Nanobody variants against ribosome maturation factor RimP

A valine in a loop of the target, ribosome maturation factor RimP from Planctomycetota, lies among side chains from both CDR1 and CDR2 of a 126-residue nanobody. The site continues across neighboring strands to another loop, which meets CDR3. All structures and binding outcomes here are computed, not measured.

Target sequence: MKLRDDFLQELNAVLGQAKQQVCVSDGLRIVKCQVLQCDPLGAAVRDLVLETVELAAADIAKLETASKSLCGRVTYLLEPISPIEIDSTGCVVQMRSSPPHKDDNGLKYYELTLRQGGSVSLVRYEKQPGNSRLPVPATLTHEVLGRLVEDFSVAVDEVLSS

Starting nanobody: EVQLLESGGGEVQPGGSLRLSCAASGFTFSLFFMSWYRQAPGKQREWVSTINYLGGTAYAESVKGRFTISRDNAKNTLYLQMSSLRAEDTAVYYCAAYGYSSEYDSDGNPIYYGYWGQGTLVTVKP

Here is the predicted structure of the unmutated complex.
């Protein structure tokens, strides 16, 4: 897939560098993230997002159907992903780690979001009791990042074809 | 302060053409997706077209082949060239901008910027 291959090529181009933005496009879809650290084994990233003009007219039923498929395809993260919330007014579907990962720093989980406004995104959060959640870097292999880009594109394709 | 100011609306005969403009200020225009929406009397606002900041475009089926969206980042201006106009194109047309930021609000949600213009009326005579 060209977007995945171009993204991996740009990620490889920032090996050993810190605080770089990676941004690739096929004209309609733009994939970007903040790369905080990158080495041959993996990258610490934030704000992985695919933005597209193609979702502007999608309805919530199509977004919901695609979110279930996305959760079923994204099997390579630390925690399994499931749909958790549908906001019909904002036309947004949220998917989250189920169950979240628990450690000495509290709960950690991924949240993926599929929005009519034109994005599919992944954020990693940390939540301690009594505090608002904080976005934290996601540490992922190059292969997993490439799979995410591909599966984000497939989710958009499924919204458009459904 | 963000402003989106549409212009170019007016009356036109069926089959005619109009070019809408949207002058933008108060934000970094070249980093935003820009859209046109329209609302006919008594109907819900509907999406017409979107152009991303790299020039990629998408159109509603009802306007494909007749309308062309474009942008001039040097002039901070969005355009909609409308051709082969029909009575059902009669509506108030709105310019919209949206952008995704790397910032988060106090609840940990990504901040998403959305701005709307006041609209310009297009009337296609019966």
């Amino acid at each position: 897939m060209k977007l995945r291959d171009d993204f991996l090529q740009e990620l490889n181009a920032v090996l050993g560098q810190a605080k770089q933005q990676v941004c690739v496009s096929d004209g309609l879809r733009i994939v970007k993230c903040q790369v905080l650290q990158c080495d041959p084994l993996g990258a610490a990233v934030r704000d992985l997002v695919l933005e597209t003009v193609e979702l502007a007219a999608a309805d919530i039923a199509k977004l919901e159907t695609a979110s279930k498929s996305l959760c079923g395809r994204v099997t390579y993260l630390l925690e399994p992903i499931s749909p958790i919330e549908i906001d019909s007014t904002g036309c947004v579907v949220q998917m989250r780690s189920s169950p979240p990962h628990k450690d000495d720093n509290g709960l950690k989980y991924y949240e993926l979001t599929l929005r009519q406004g034109g994005s599919v995104s992944l954020v990693r959060y940390e939540k301690q009791p009594g505090n608002s959640r904080l976005p934290v870097p996601a540490t992922l292999t190059h292969e997993v990042l490439g799979r995410l880009v591909e599966d984000f594109s497939v989710a958009v394709d499924e919204v458009l074809s459904s | 302060e963000v402003q989106l100011l549409e212009s170019g609306g007016g009356e036109v005969q069926p089959g005619g053409s109009l070019r809408l403009s949207c002058a933008a200020s108060g934000f970094t225009f070249s980093l935003f997706f820009m859209s046109w929406y329209r609302q006919a009397p008594g109907k819900q606002r509907e999406w017409v077209s979107t152009i991303n900041y790299l020039g990629g475009t998408a159109y509603a089926e009802s306007v494909k082949g007749r309308f062309t969206i474009s942008r001039d980042n040097a002039k901070n201006t969005l355009y909609l060239q409308m051709s082969s106009l029909r009575a059902e194109d009669t509506a108030v047309y709105y310019c919209a901008a949206y952008g995704y930021s790397s910032e988060y609000d106090s609840d940990g949600n990504p901040i998403y910027y959305g701005y709307w213009g006041q609209g310009t009326l297009v009337t296609v005579k019966p």

Numbering runs sequentially along each chain, without an antibody scheme. Each variant is made from the working design, the best so far, and compared with it.

The thing to know about changing the binder's tyrosine 104 to glycine is that it weakens the predicted interaction. This CDR3 tyrosine hydrogen-bonds to target Asp47 and rests against Asp47, Val123 and Pro135. Glycine has no side chain to do either job, which may explain the loss, though the variant's pose is uncertain. Tyr104 stays.

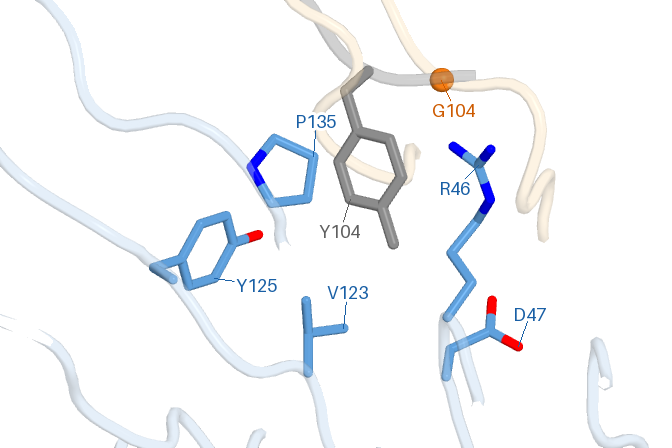
Tyrosine 104 to glycine, with the old side chain gray, the new residue orange, and target Arg46, Asp47, Val123, Tyr125 and Pro135 blue. Here and below, any dashes link polar atoms that lie close in one sampled model; the text follows the consensus of the predictions, so the two can differ.

As a variant of the working design, tyrosine 104 to phenylalanine is predicted to be a far weaker binder. The ring remains, but the hydroxyl that bonds to target Asp47 is gone, and no reliable pose emerges. A ring alone seems insufficient. The contacts do not explain why it costs more than glycine.

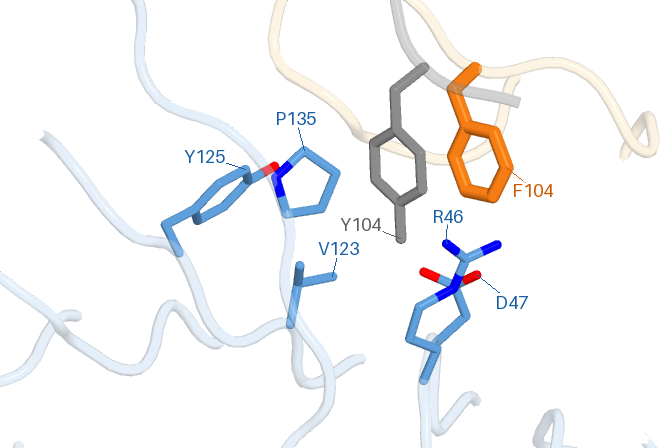
Tyrosine 104 to phenylalanine, beside target Asp47, Val123 and Pro135.

Tyrosine 100 to valine comes out on par with the working design in computed binding. The CDR3 ring lies against target Val49, whereas valine only grazes Glu51. That packing appears dispensable, but with nothing gained, Tyr100 stays.

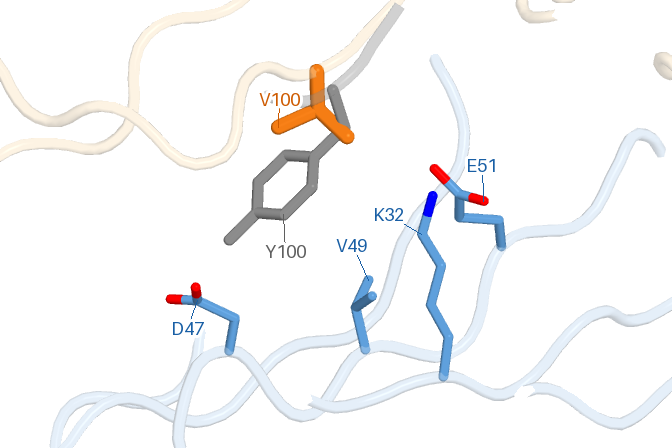
Tyrosine 100 to valine, near target Val49 and Glu51.

In terms of predicted binding, glycine 56 to alanine is neither a gain nor a loss. This CDR2 glycine skims target Gly27, Leu28 and Val53, while alanine settles against Leu28. Elsewhere, binder Tyr104 loses its hydrogen bond and packing with target Asp47. The effects may cancel, or that bond may be only part of the tyrosine's value. Gly56 is kept.

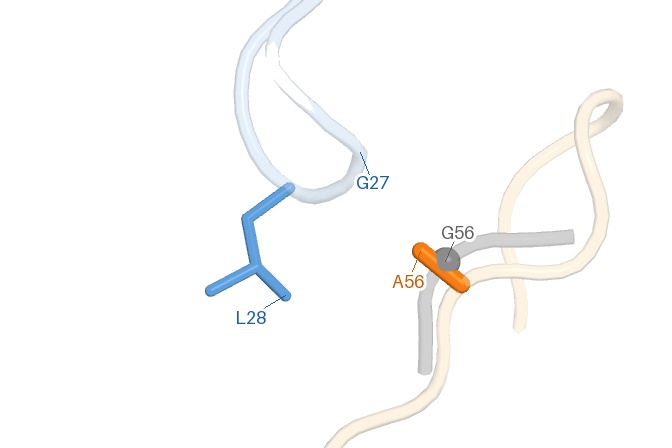
Glycine 56 to alanine, beside target Gly27 and Leu28.

Per the model, binding after replacing tyrosine 53 with phenylalanine moves downward. This CDR2 tyrosine leans on target Ile30 and hydrogen-bonds to Lys32 and Glu51. The variant cannot be placed reliably, but losing a hydroxyl suited to those charged neighbors is a plausible cause. The replacement is dropped.

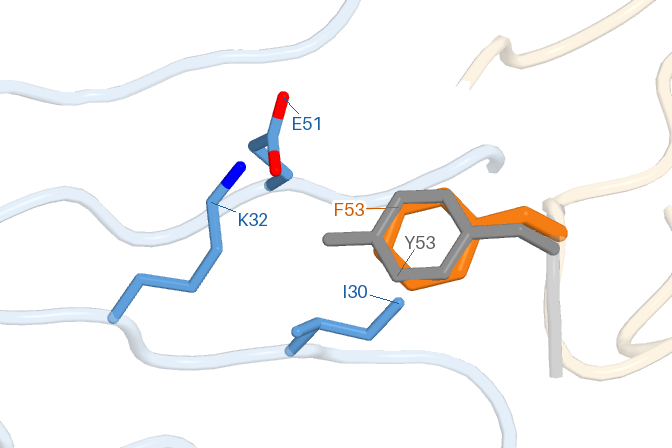
Tyrosine 53 to phenylalanine, with target Ile30, Lys32 and Glu51.

The thing to know about asparagine 52 to tryptophan is that it greatly weakens the modelled interaction. In CDR2, the small amide bonds to the backbone of target Gly27 and fits against Ile30 and Val53. A bulky indole probably cannot occupy that space, although the new geometry is unresolved. Asn52 stays.

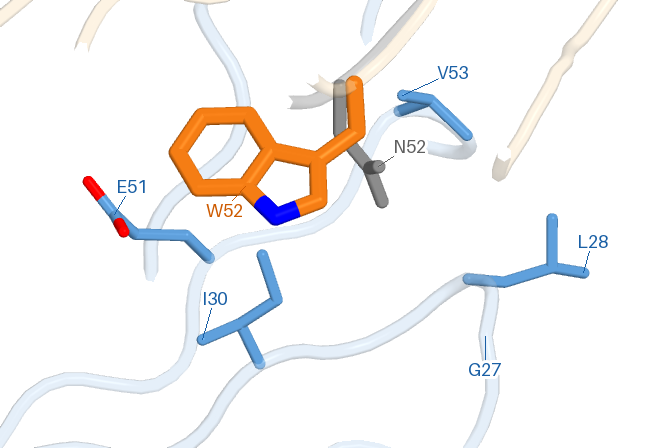
Asparagine 52 to tryptophan, laid onto the earlier design's pose, with target Gly27, Ile30 and Val53.

The variant combining threonine 57 to alanine and alanine 58 to leucine is predicted to be a far stronger binder. CDR2 position 57 only brushes target Leu28 and Val53, before and after. Leucine at 58 keeps alanine's contact with target Val53 and extends to Glu54. The added packing could help, but this comparison cannot credit either replacement alone. Both enter the working design.

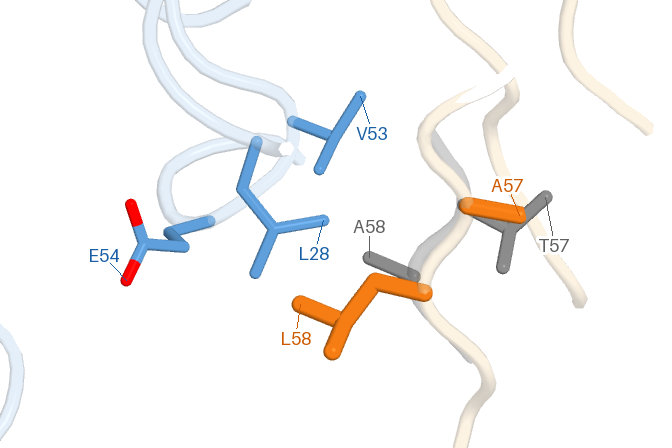
Threonine 57 to alanine and alanine 58 to leucine, with target Leu28, Val53 and Glu54.

Phenylalanine 33 to asparagine, together with glycine 108 to methionine, gives a binder expected to be much looser. Phe33 in CDR1 covers target Ile30, Glu51, Thr52 and Val53, and the backbone of Gly108 in CDR3 bonds to target Tyr125. A small polar residue may leave the first patch uncovered, and methionine may strain the loop. With no dependable pose and both made at once, the cause stays open. Neither is kept.

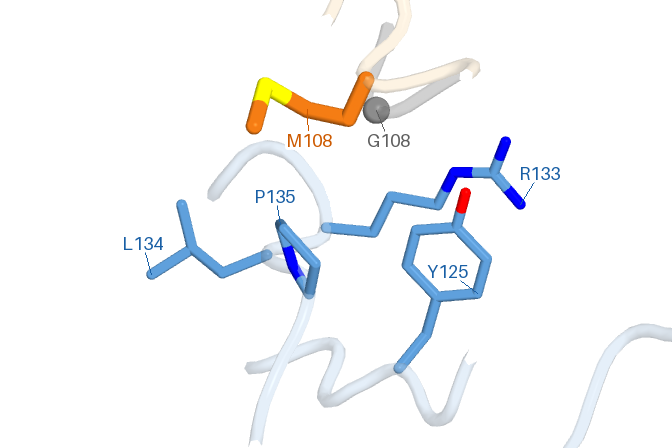
Glycine 108 to methionine, near target Tyr125, Arg133 and Pro135.

In terms of computed binding, tyrosine 98 to arginine is an improvement. Both residues at this CDR3 position sit against target Gly117, but arginine also hydrogen-bonds to its backbone. A long, flexible donor seems well suited to the exposed main chain of a glycine. Arg98 joins the working design.

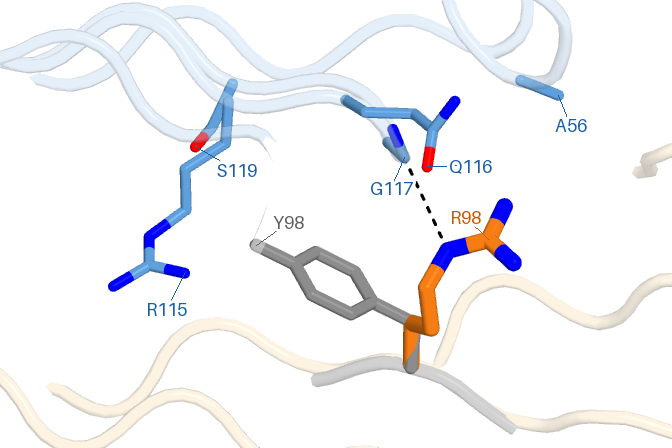
Tyrosine 98 to arginine, with target Arg115, Gln116 and Gly117.

Per the model, tyrosine 112 to phenylalanine moves binding neither up nor down. Either ring at this CDR3 position lies against target Arg115, suggesting that the hydroxyl adds little. Tyr112 stays.

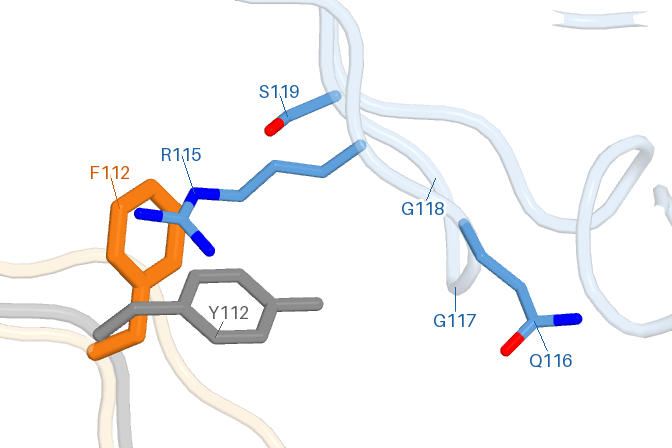
Tyrosine 112 to phenylalanine, beside target Arg115 through Ser119.

The thing to know about returning leucine 58 to alanine is that it leaves the predicted interaction about the same. Contact with target Glu54 disappears while contact with Val53 persists. Leucine's extra reach therefore seems unnecessary in this background, despite the earlier paired gain. The working design retains Leu58.

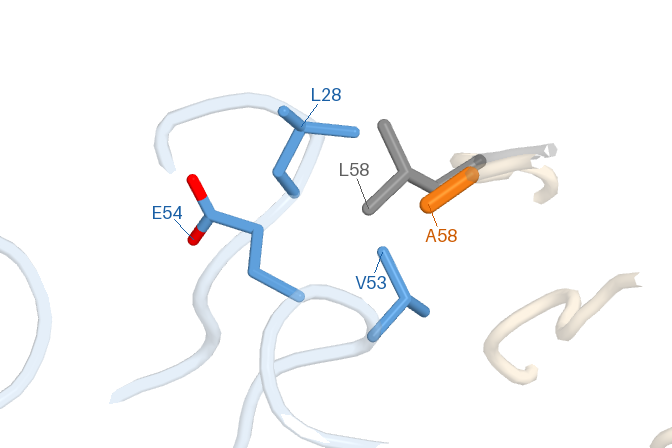
Leucine 58 to alanine, with target Leu28, Val53 and Glu54.

As a variant of the working design, tyrosine 104 to methionine is a far weaker binder in the model. Methionine still reaches target Pro135 but gives up Asp47 and Val123, and binder Arg98 loses its bond and packing with target Gly117. A flexible nonpolar chain apparently cannot stand in for a ring with a polar tip. Tyr104 remains.

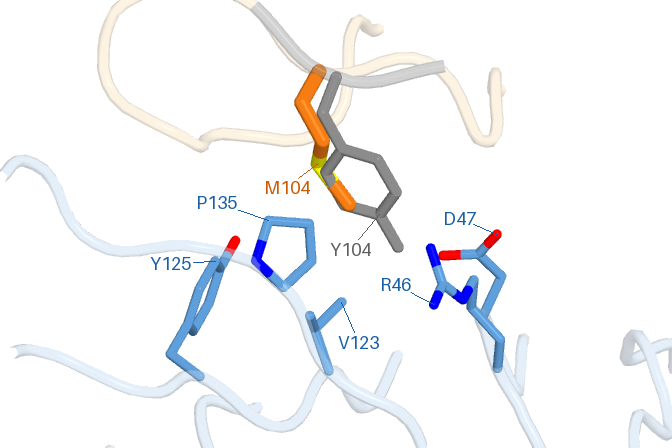
Tyrosine 104 to methionine, near target Asp47, Val123 and Pro135.

Phenylalanine 33 to tryptophan with asparagine 109 to valine comes out much looser in predicted binding. Tryptophan may crowd the patch around target Ile30 and Val53, while valine's side chain cannot reproduce the hydrogen bond from CDR3 Asn109 to target Arg133. The pose is uncertain, and either replacement could be responsible. Both are dropped.

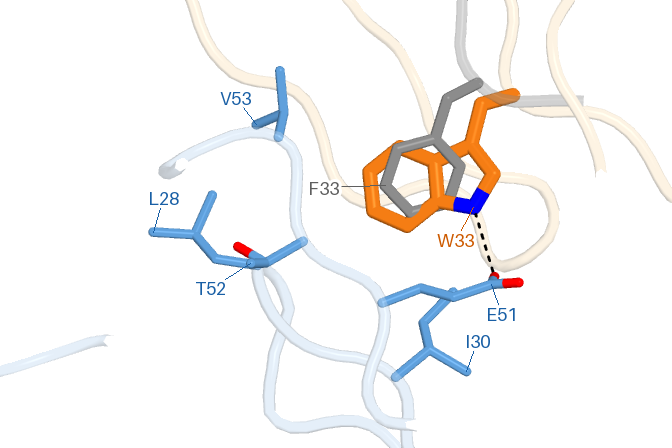
Phenylalanine 33 to tryptophan, with target Ile30, Glu51, Thr52 and Val53.

In terms of modelled binding, phenylalanine 33 to tyrosine with arginine 98 to leucine is a large step backward. Tyr33 gains hydrogen bonds to the backbone of target Glu51 and Thr52 but loses Ile30. Leu98 still touches target Gly117, without the hydrogen bond. The new bonds apparently do not repay what is lost, though the two effects cannot be separated. Neither replacement is kept.

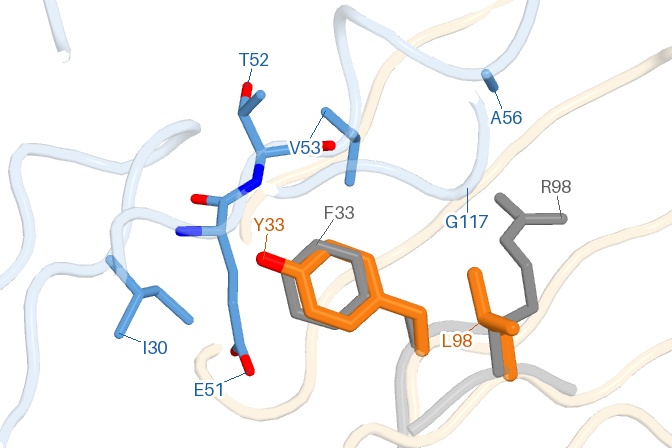
Phenylalanine 33 to tyrosine and arginine 98 to leucine, with target Ile30, Glu51, Thr52 and Gly117.

Per the model, binding after changing serine 106 to aspartate holds level. In the working design this CDR3 serine only grazes target Ser132, and aspartate does the same, so the added charge seems to find no partner. Ser106 stays.

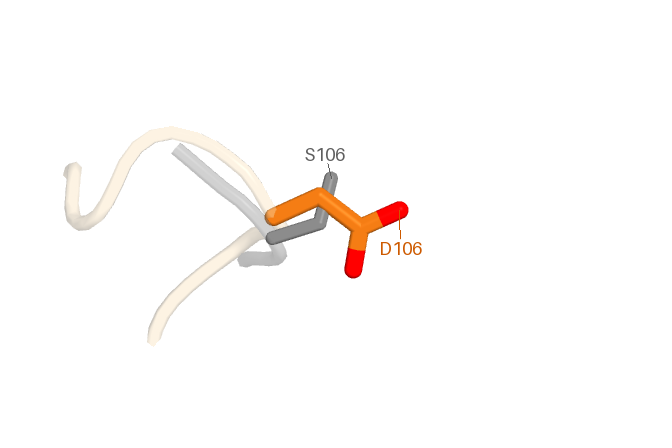
Serine 106 to aspartate, with no target residue close enough to draw.

The thing to know about glycine 99 to arginine is that it strengthens the predicted interaction. Neither residue makes a lasting contact with the target. Further along CDR3, Tyr104 shifts its packing from target Asp47 to Arg46. Replacing a flexible glycine may reshape or steady the loop, but direct contacts do not explain the gain. Arg99 is carried forward.

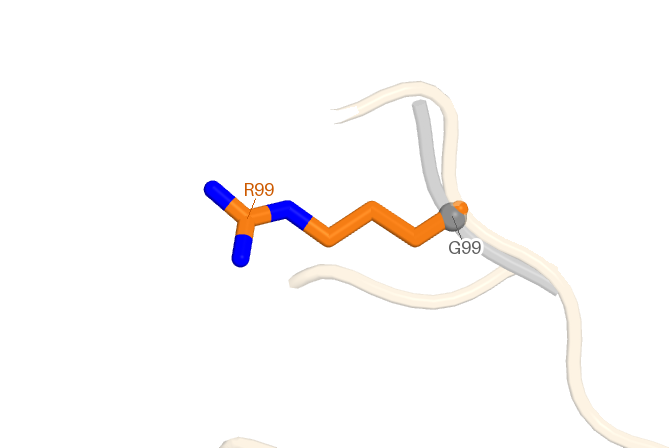
Glycine 99 to arginine, with no target residue near enough to show.

As a variant of the working design, alanine 57 back to threonine is predicted to bind about equally well. Alanine brushes target Leu28, and threonine brushes Leu28 and Val53. Each half of the earlier CDR2 pair has now been undone alone, in later backgrounds, at no clear cost, so the source of that gain remains unassigned. Ala57 stays.

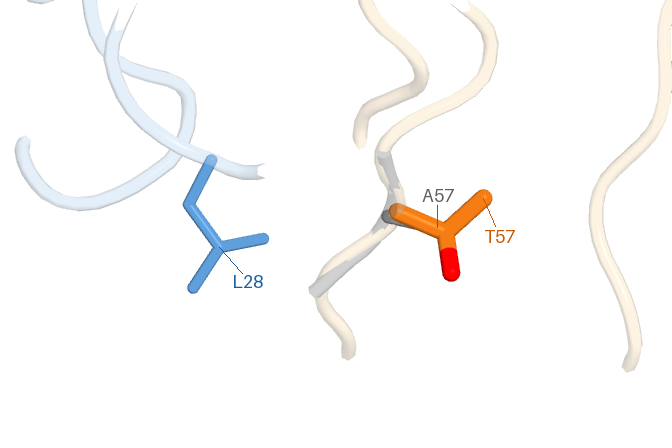
Alanine 57 to threonine, beside target Leu28.

Serine 106 to aspartate, now with Arg99 present, again comes out on par in computed binding. Both side chains make only glancing contact with target Ser132, as suits a position at the rim. Ser106 is kept.

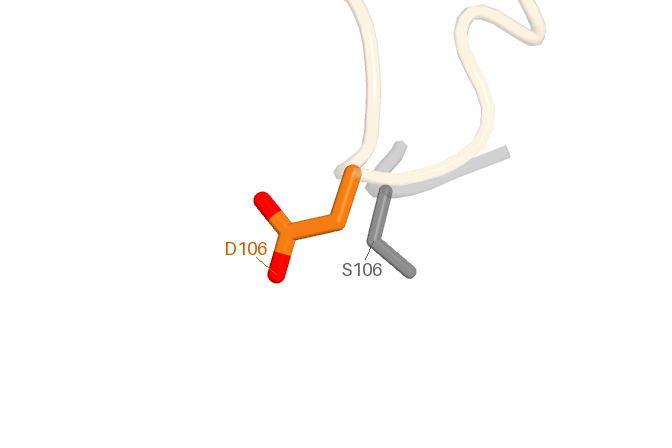
Serine 106 to aspartate, with no target residue within drawing range.

The best design overall carries threonine 57 to alanine, alanine 58 to leucine, tyrosine 98 to arginine and glycine 99 to arginine. It is predicted to bind far better than the start, and its interface is modelled with confidence.

Final nanobody: EVQLLESGGGEVQPGGSLRLSCAASGFTFSLFFMSWYRQAPGKQREWVSTINYLGGALYAESVKGRFTISRDNAKNTLYLQMSSLRAEDTAVYYCAARRYSSEYDSDGNPIYYGYWGQGTLVTVKP

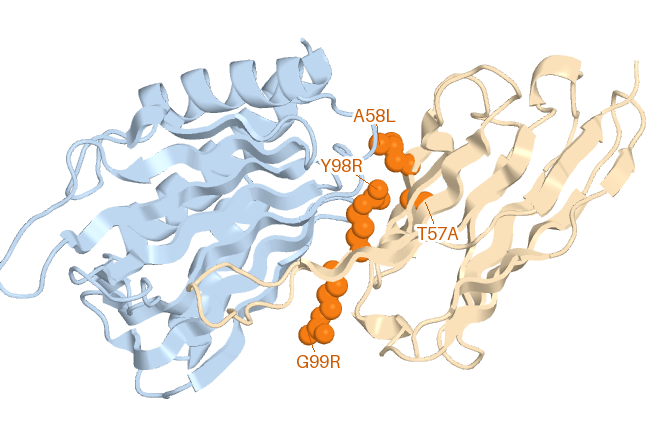
The whole final complex, with the target pale blue, the binder pale orange and side chains that differ from the start as orange spheres.

The predictions favor a binder that closely covers target Ile30 and Val53. They support Phe33 on that patch, a compact Asn52 bonding to the target's Gly27 backbone, and Tyr53 with its hydroxyl toward target Glu51. Binder Trp47, Thr50 and Leu54 also make contact but are untested. Ala57 and Leu58 are favored as a pair, though neither appears essential alone.

In CDR3, the predictions favor Tyr104, which bonds to target Asp47 and lies against Arg46, Val123 and Pro135. They also favor arginine at 99, probably indirectly, and at 98, which packs against target Gly117, although its hydrogen bond is absent from the final model. Binder Gly108 and Asn109 bond to target Tyr125 and Arg133, respectively. Binder positions 56, 100, 106 and 112 tolerate the replacements tried.

The changes the predictions count against are a bulky residue at 52, loss of the hydroxyl at 53, and every replacement tried at 104. Every variant altering Phe33 also fares far worse, though always alongside a second replacement, at 98, 108 or 109.